Biochemist: What is the target, and where does the binder sit?

Structural biologist: It is a Rieske domain-containing protein from Verrucomicrobiota. A helical minibinder of 91 residues covers a patch of strands and loops, where hydrophobic side chains lie beside charged ones. All structures and outcomes here are computed predictions, plausible but not verified by measurement.

Biochemist: The target sequence is: MMTKKLEMKMAEIFLKVADINELQEGRGIQKVVNNREIGLFCEDGQVFAIDGECPHVGGPLGEGFVEEGKVYCPLHGWPFDLKTGKCLTNSRAKVECFSTKVKDGEVFISLSE

The starting binder, our first baseline, is: MSELEREIERLKEELLERLSPNGKKQVNFLEFELFYYAKRGDEEKLRRLAETLRRLVKTYDAEKIREYIRSMPPKIAVRMMKAFNEEMARQ

Predicted starting complex, target first:
């Protein structure tokens, strides 16, 4: 017997943070959303959002350089995987990743968990 | 260390003294360039870096420093950062 149990979830709240034309392949942008620094990137037509503050010394990841699915912090070059947020050169370092949606040329993110 | 490398370090320190804490973070990128060119003995690139730093010190504007960093082609910047990270991992 399969019990159809709908998991009661708080609805995710998506906030508009950018127009898609603000993003360029190989580069990101840094945004402040609800007092949080957010890094936004576009690679191969997909949009990524991560915590924009590098855990090393607070470098602006949204101003970093993107190559092969990773963003390199402009301060010390720490590479973070855009899908998982994990640092590739320091296994104890990572940044939070946020859900994204693109609708009608507008980029939305969810800051909930 | 060459005289050119010493000048670059001095100019970097001068920028750091004038900048806010956030501006100081932006100057750290120059360490990748200095390391990369010095390790390879590329005097022409070191000379150009020194010229750039002399101009940045004269203008003393965080936005111009940010523009310089963002003007670096991503593939070149990543190459320098990878080289720096590999050296740090050996230490």
């Amino acid at each position: 017997m399969m019990t159809k149990k709908l998991e009661m979830k708080m609805a995710e709240i998506f906030l508009k943070v950018a127009d898609i034309n603000e993003l360029q392949e190989g580069r990101g942008i840094q945004k402040v959303v609800n007092n949080r620094e957010i890094g936004l990137f576009c690679e191969d037509g997909q949009v990524f959002a991560i915590d924009g503050e590098c855990p090393h010394v607070g470098g602006p990841l949204g101003e970093g350089f993107v190559e092969e699915g990773k963003v390199y912090c402009p301060l010390h070059g720490w590479p973070f995987d855009l899908k998982t947020g994990k640092c590739l050169t320091n296994s104890r370092a990572k940044v939070e990743c946020f859900s994204t949606k693109v609708k009608d040329g507008e980029v939305f993110i969810s800051l909930s968990e | 260390m060459s005289e050119l490398e010493r000048e670059i370090e001095r100019l970097k320190e001068e920028l750091l003294e004038r900048l806010s804490p956030n501006g100081k973070k932006q100057v750290n990128f120059l360490e990748f360039e200095l390391f990369y060119y010095a390790k390879r003995g590329d005097e022409e690139k070191l000379r150009r870096l020194a010229e750039t730093l002399r101009r940045l010190v004269k203008t003393y504007d965080a936005e111009k420093i940010r523009e310089y960093i963002r003007s670096m082609p991503p593939k070149i910047a990543v190459r320098m950062m990878k080289a720096f990270n590999e050296e740090m991992a050996r230490q």

The first step puts tyrosine in place of the binder's Gln26. What happens?

Structural biologist: Gln26 only grazes target Leu75. With tyrosine, predicted affinity decreases sharply, and no reliable pose emerges. The ring may be too bulky here.

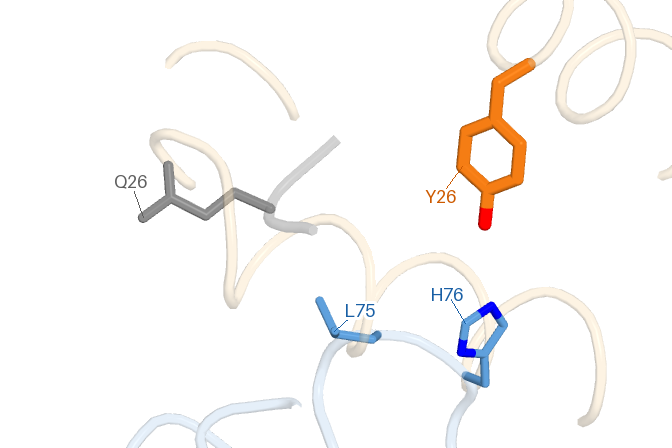
Tyrosine in place of Gln26, overlaid on the baseline pose near target Leu75 and His76, with the old side chain gray, the new orange and target residues blue. Dashes in these pictures mark polar contacts in a single prediction; a bond that most other predictions lack is treated as absent in the text.

Biochemist: What about leucine in place of Phe29 and glutamate in place of Asn85?

Structural biologist: Phe29 rests on target Phe65, and Asn85 hydrogen-bonds to the backbone of target Gly77. The variant is predicted to bind far worse, with its placement uncertain. Losing either aromatic packing or a hydrogen-bond donor could be responsible.

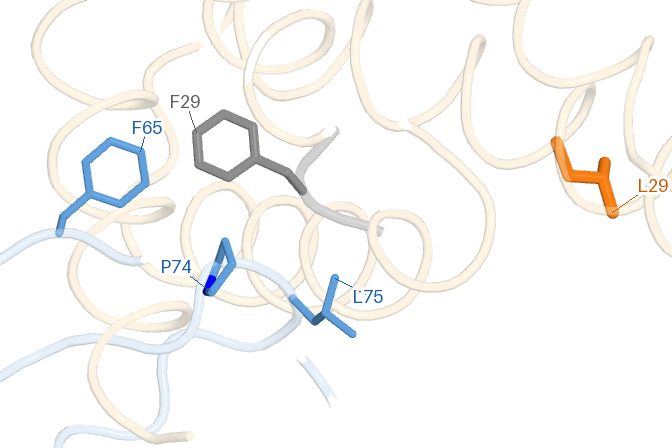
Leucine in place of Phe29, overlaid on the baseline pose near target Phe65, Pro74 and Leu75.

Biochemist: And valine in place of Ile69?

Structural biologist: Ile69 also touches target Phe65. Predicted affinity is essentially unchanged, so the baseline stays. Valine keeps that contact, which may suffice, though some contacts elsewhere disappear, including binder Lys82's salt bridge to target Glu67.

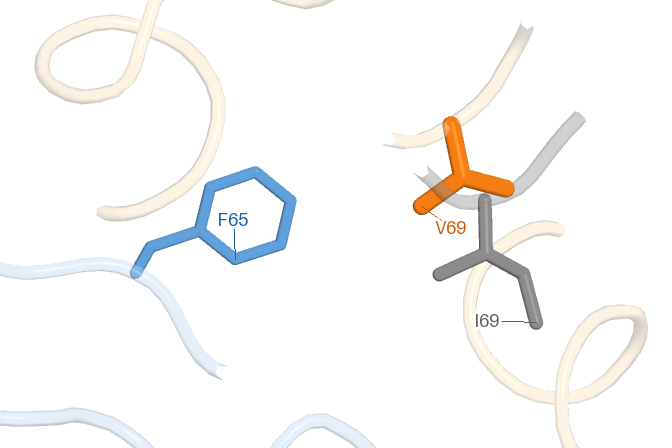
Valine in place of Ile69, with target Phe65.

Biochemist: Aspartate in place of the binder's Pro74?

Structural biologist: That proline lies against target Arg27 and Phe65. The edit is predicted to destabilize the complex greatly, leaving no clear arrangement. A charge probably suits the aromatic surface poorly.

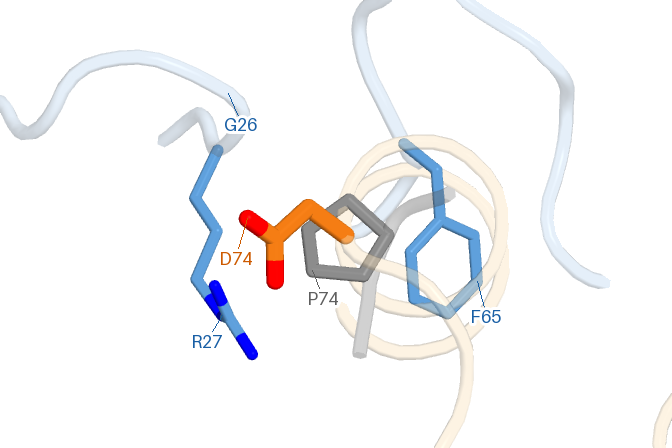
Aspartate in place of binder Pro74, overlaid on the baseline pose near target Gly26, Arg27 and Phe65.

Biochemist: Glycine in place of Ile69, with serine in place of Met81?

Structural biologist: Both old residues touch target Phe65, and Met81 also reaches target Tyr72, Pro74 and Gly77. Predicted affinity decreases steeply, and the binder has no dependable position. Together the edits likely strip away too much hydrophobic surface.

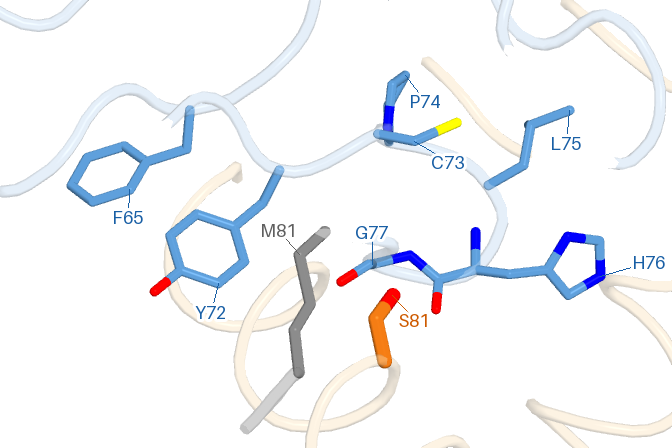
Serine in place of Met81, with target Phe65, Tyr72, Pro74 and Gly77.

Biochemist: Tyrosine in place of Lys25, with methionine in place of Phe32?

Structural biologist: Lys25 hydrogen-bonds to the backbone of target Val57 and touches Leu75, while Phe32 covers target Leu75, His76 and Gly77. This pair is predicted to bind better and becomes the baseline. Tyr25 meets target Pro60 and Leu75 and hydrogen-bonds to Glu63, while Met32 keeps target Leu75 and His76. Flexible methionine may fit that loop better, but either edit could be responsible.

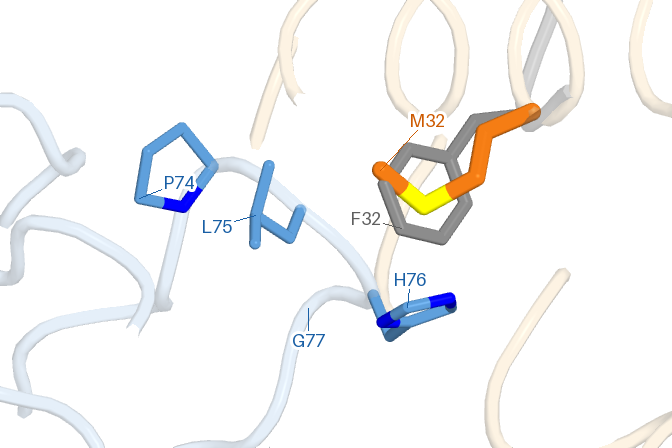
Methionine in place of Phe32, with target Pro74, Leu75, His76 and Gly77.

Biochemist: Lysine in place of Tyr25, with tyrosine in place of Gln26?

Structural biologist: Tyr25 has those contacts with target Pro60, Glu63 and Leu75, and Gln26 just brushes Leu75. Predicted affinity decreases greatly, with no trustworthy pose. Tyr26 is the likelier cause, since it has the same effect alone.

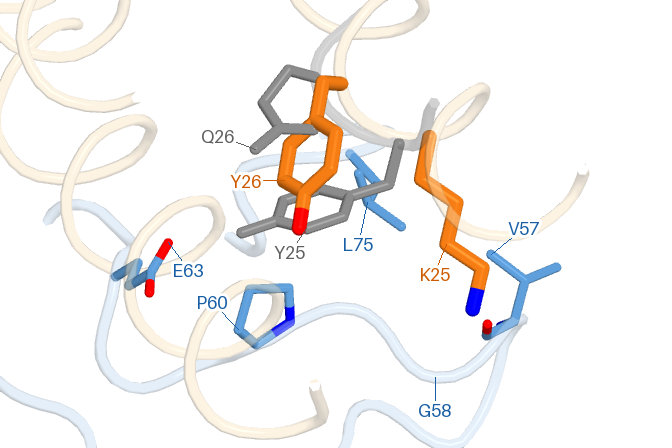
Lysine in place of Tyr25 and tyrosine in place of Gln26, overlaid on the baseline pose near target Val57, Pro60, Glu63 and Leu75.

Biochemist: Lysine in place of Tyr25, with phenylalanine in place of Leu30?

Structural biologist: Tyr25 starts with the same contacts, while Leu30, on the same helix, has no lasting contact with the target. Predicted affinity increases greatly, and both edits join Met32 in the baseline. Lys25 regains the backbone of target Val57, and binder Asn28 gains a hydrogen bond to target His76. Phe30 stays off the interface. It might steady the binder's fold, but the contacts cannot apportion the gain.

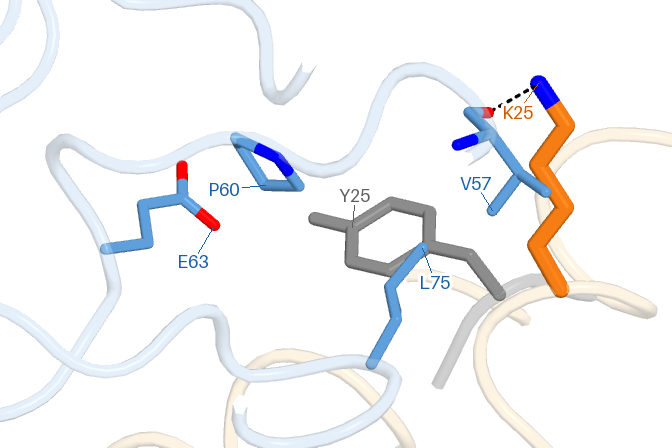
Lysine in place of Tyr25, with target Val57, Pro60, Glu63 and Leu75.

Biochemist: What does glutamate in place of Arg55 do?

Structural biologist: Arg55, on the third helix, makes no consistent target contact. The variant is predicted to bind far worse and cannot be placed reliably. Contacts do not explain this, though reversing the charge might disturb the binder itself.

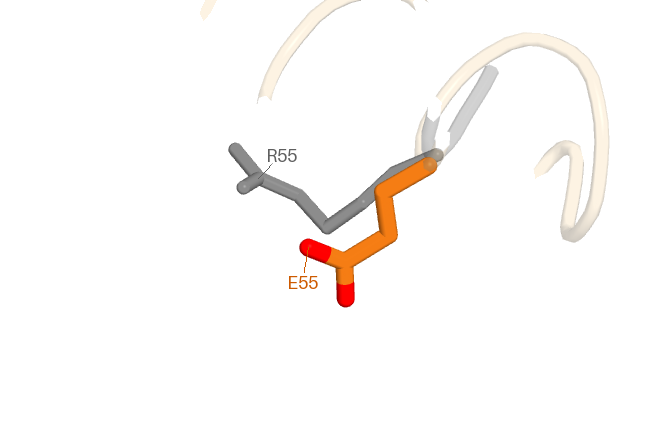
Glutamate in place of Arg55, overlaid on the baseline pose, with no target residue close enough to draw.

Biochemist: And phenylalanine in place of Lys25?

Structural biologist: Lys25 bonds to target Val57's backbone and leans on Leu75. Predicted affinity decreases. The ring touches both residues but cannot donate a hydrogen bond, which probably accounts for the loss.

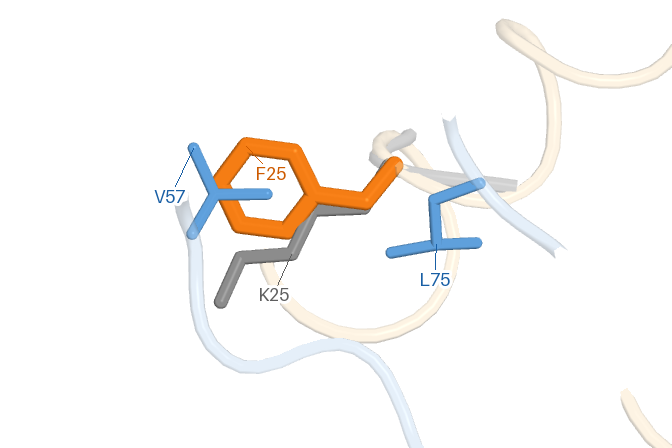
Phenylalanine in place of Lys25, with target Val57 and Leu75.

Biochemist: The next step puts leucine in place of Lys25 and glycine in place of Arg70. How does it fare?

Structural biologist: Lys25 holds target Val57 and Leu75 as before. Arg70 hydrogen-bonds through its own backbone to target Arg27, bonds to target Gly28's backbone and touches Glu63. The pair is predicted to destabilize the complex severely, and the pose is unresolved. Lost hydrogen bonds or a helix loosened by glycine could contribute.

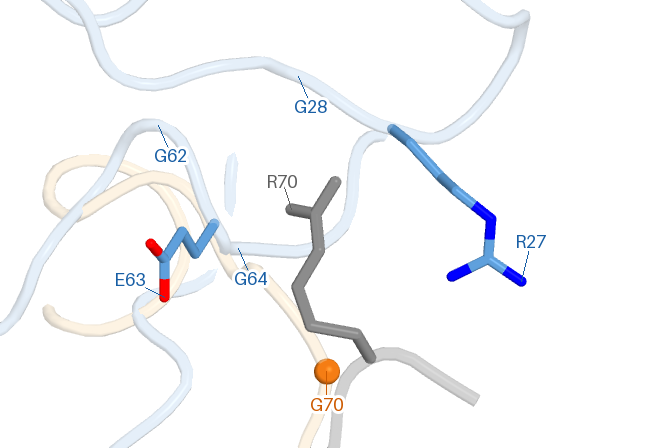
Glycine in place of Arg70, overlaid on the baseline pose near target Arg27, Gly28 and Glu63.

Biochemist: Tryptophan in place of Met72?

Structural biologist: Met72 sits in a binder loop, its backbone hydrogen-bonded to target Arg27. Predicted affinity decreases sharply, without a convincing pose. The large ring may distort that loop.

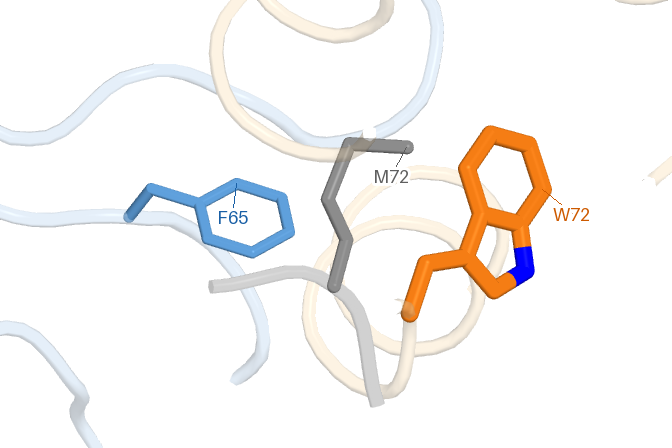
Tryptophan in place of Met72, overlaid on the baseline pose near target Phe65.

Biochemist: Serine in place of Asn28?

Structural biologist: Asn28 touches target Leu75 and His76, hydrogen-bonding to the latter. The edit is predicted to stabilize the complex and enters the baseline. Ser28 still touches His76 but now bonds to Leu75's backbone, so a shorter polar side chain seems to fit this target loop better.

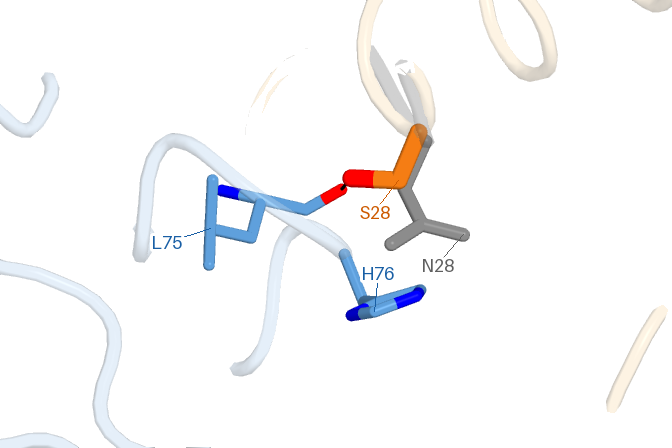
Serine in place of Asn28, with target Leu75 and His76.

Biochemist: Glutamine in place of Arg70, with phenylalanine in place of Lys82?

Structural biologist: Arg70 engages target Arg27, Gly28 and Glu63, while Lys82 forms a salt bridge with target Glu67 and lies against Tyr72. This variant is predicted to bind much worse, with no settled placement. Removing two positive charges near target glutamates may be why, though neither edit is isolated.

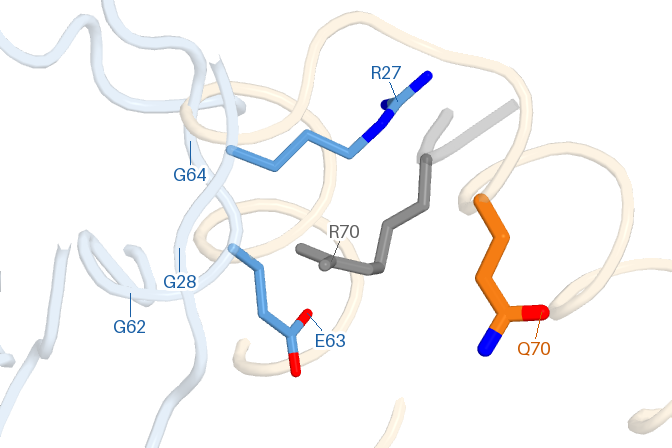
Glutamine in place of Arg70, overlaid on the baseline pose near target Arg27, Gly28 and Glu63.

Biochemist: Tyrosine in place of Lys25, with leucine in place of Ser28?

Structural biologist: The old residues bond to the target backbone at Val57 and Leu75, respectively. Predicted affinity decreases greatly. Tyr25 touches target Val57, and Leu28 and binder Phe84 touch target His76, but both hydrogen bonds vanish. Packing apparently cannot replace them.

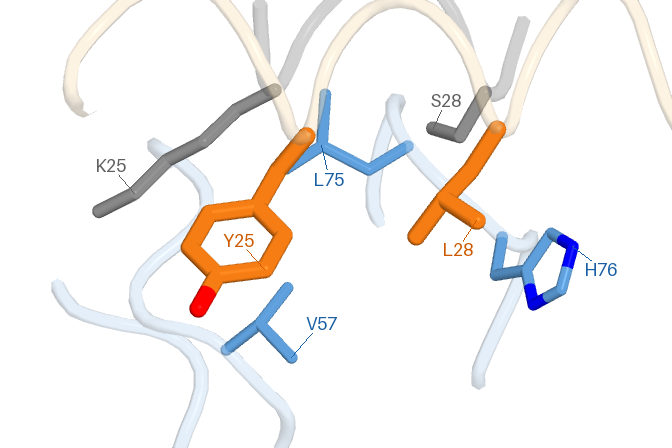
Leucine in place of Ser28 and tyrosine in place of Lys25, with target Val57, Leu75 and His76.

Biochemist: Valine in place of Met72, with isoleucine in place of Met81?

Structural biologist: Met72's backbone bonds to target Arg27, and Met81 spans target Phe65, Tyr72, Pro74 and Gly77. The pair is predicted to bind far worse. Val72 merely skims Arg27 and Phe65, and Ile81 misses target Pro74. Binder Pro74 also loses target Phe65, and binder Asn85 loses target Thr89. The shorter, branched side chains may shift how the fifth helix sits.

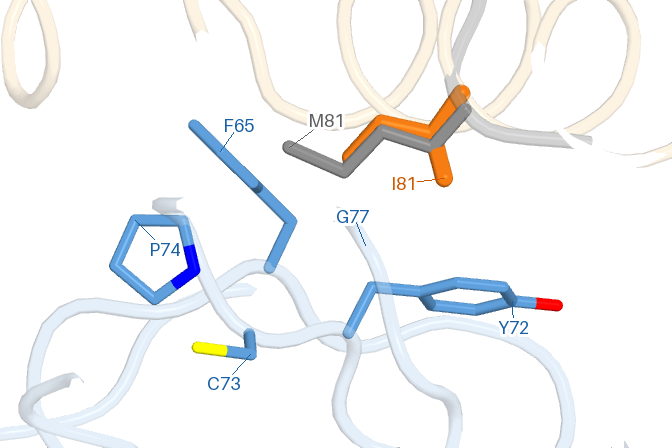
Isoleucine in place of Met81, with target Phe65, Tyr72, Pro74 and Gly77.

Biochemist: Which design is best overall?

Structural biologist: The one with serine in place of Asn28, phenylalanine in place of Leu30 and methionine in place of Phe32, which is predicted to bind far better than the start. Its sequence is: MSELEREIERLKEELLERLSPNGKKQVSFFEMELFYYAKRGDEEKLRRLAETLRRLVKTYDAEKIREYIRSMPPKIAVRMMKAFNEEMARQ

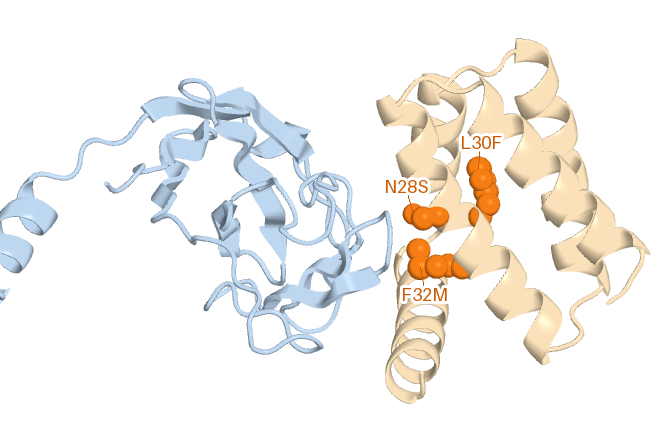
The whole final complex, with the target pale blue, the binder pale orange and side chains that differ from the start as orange spheres.

Biochemist: So what does this target want from a binder?

Structural biologist: The predictions favor hydrophobic cover for target Phe65 and Tyr72, supplied by binder Phe29, Ile69, Pro74, Ala77, Val78 and Met81, with valine tolerated at 69. Around it, they favor hydrogen-bond donors reaching the target backbone from binder Lys25, a small Ser28, Arg70 and Asn85, plus positive Arg66 and Lys82 facing target Glu63 and Glu67. They also favor keeping binder Phe30, Met32, Arg55 and Met72, although the evidence for Phe30, Met32 and many interface positions comes only from paired edits.

On the binder, they argue against tyrosine at 26, tryptophan at 72, negative charge at 55 or 74, heavily trimming the hydrophobic center, and trading the hydrogen bonds at 25 and 28 for packing alone.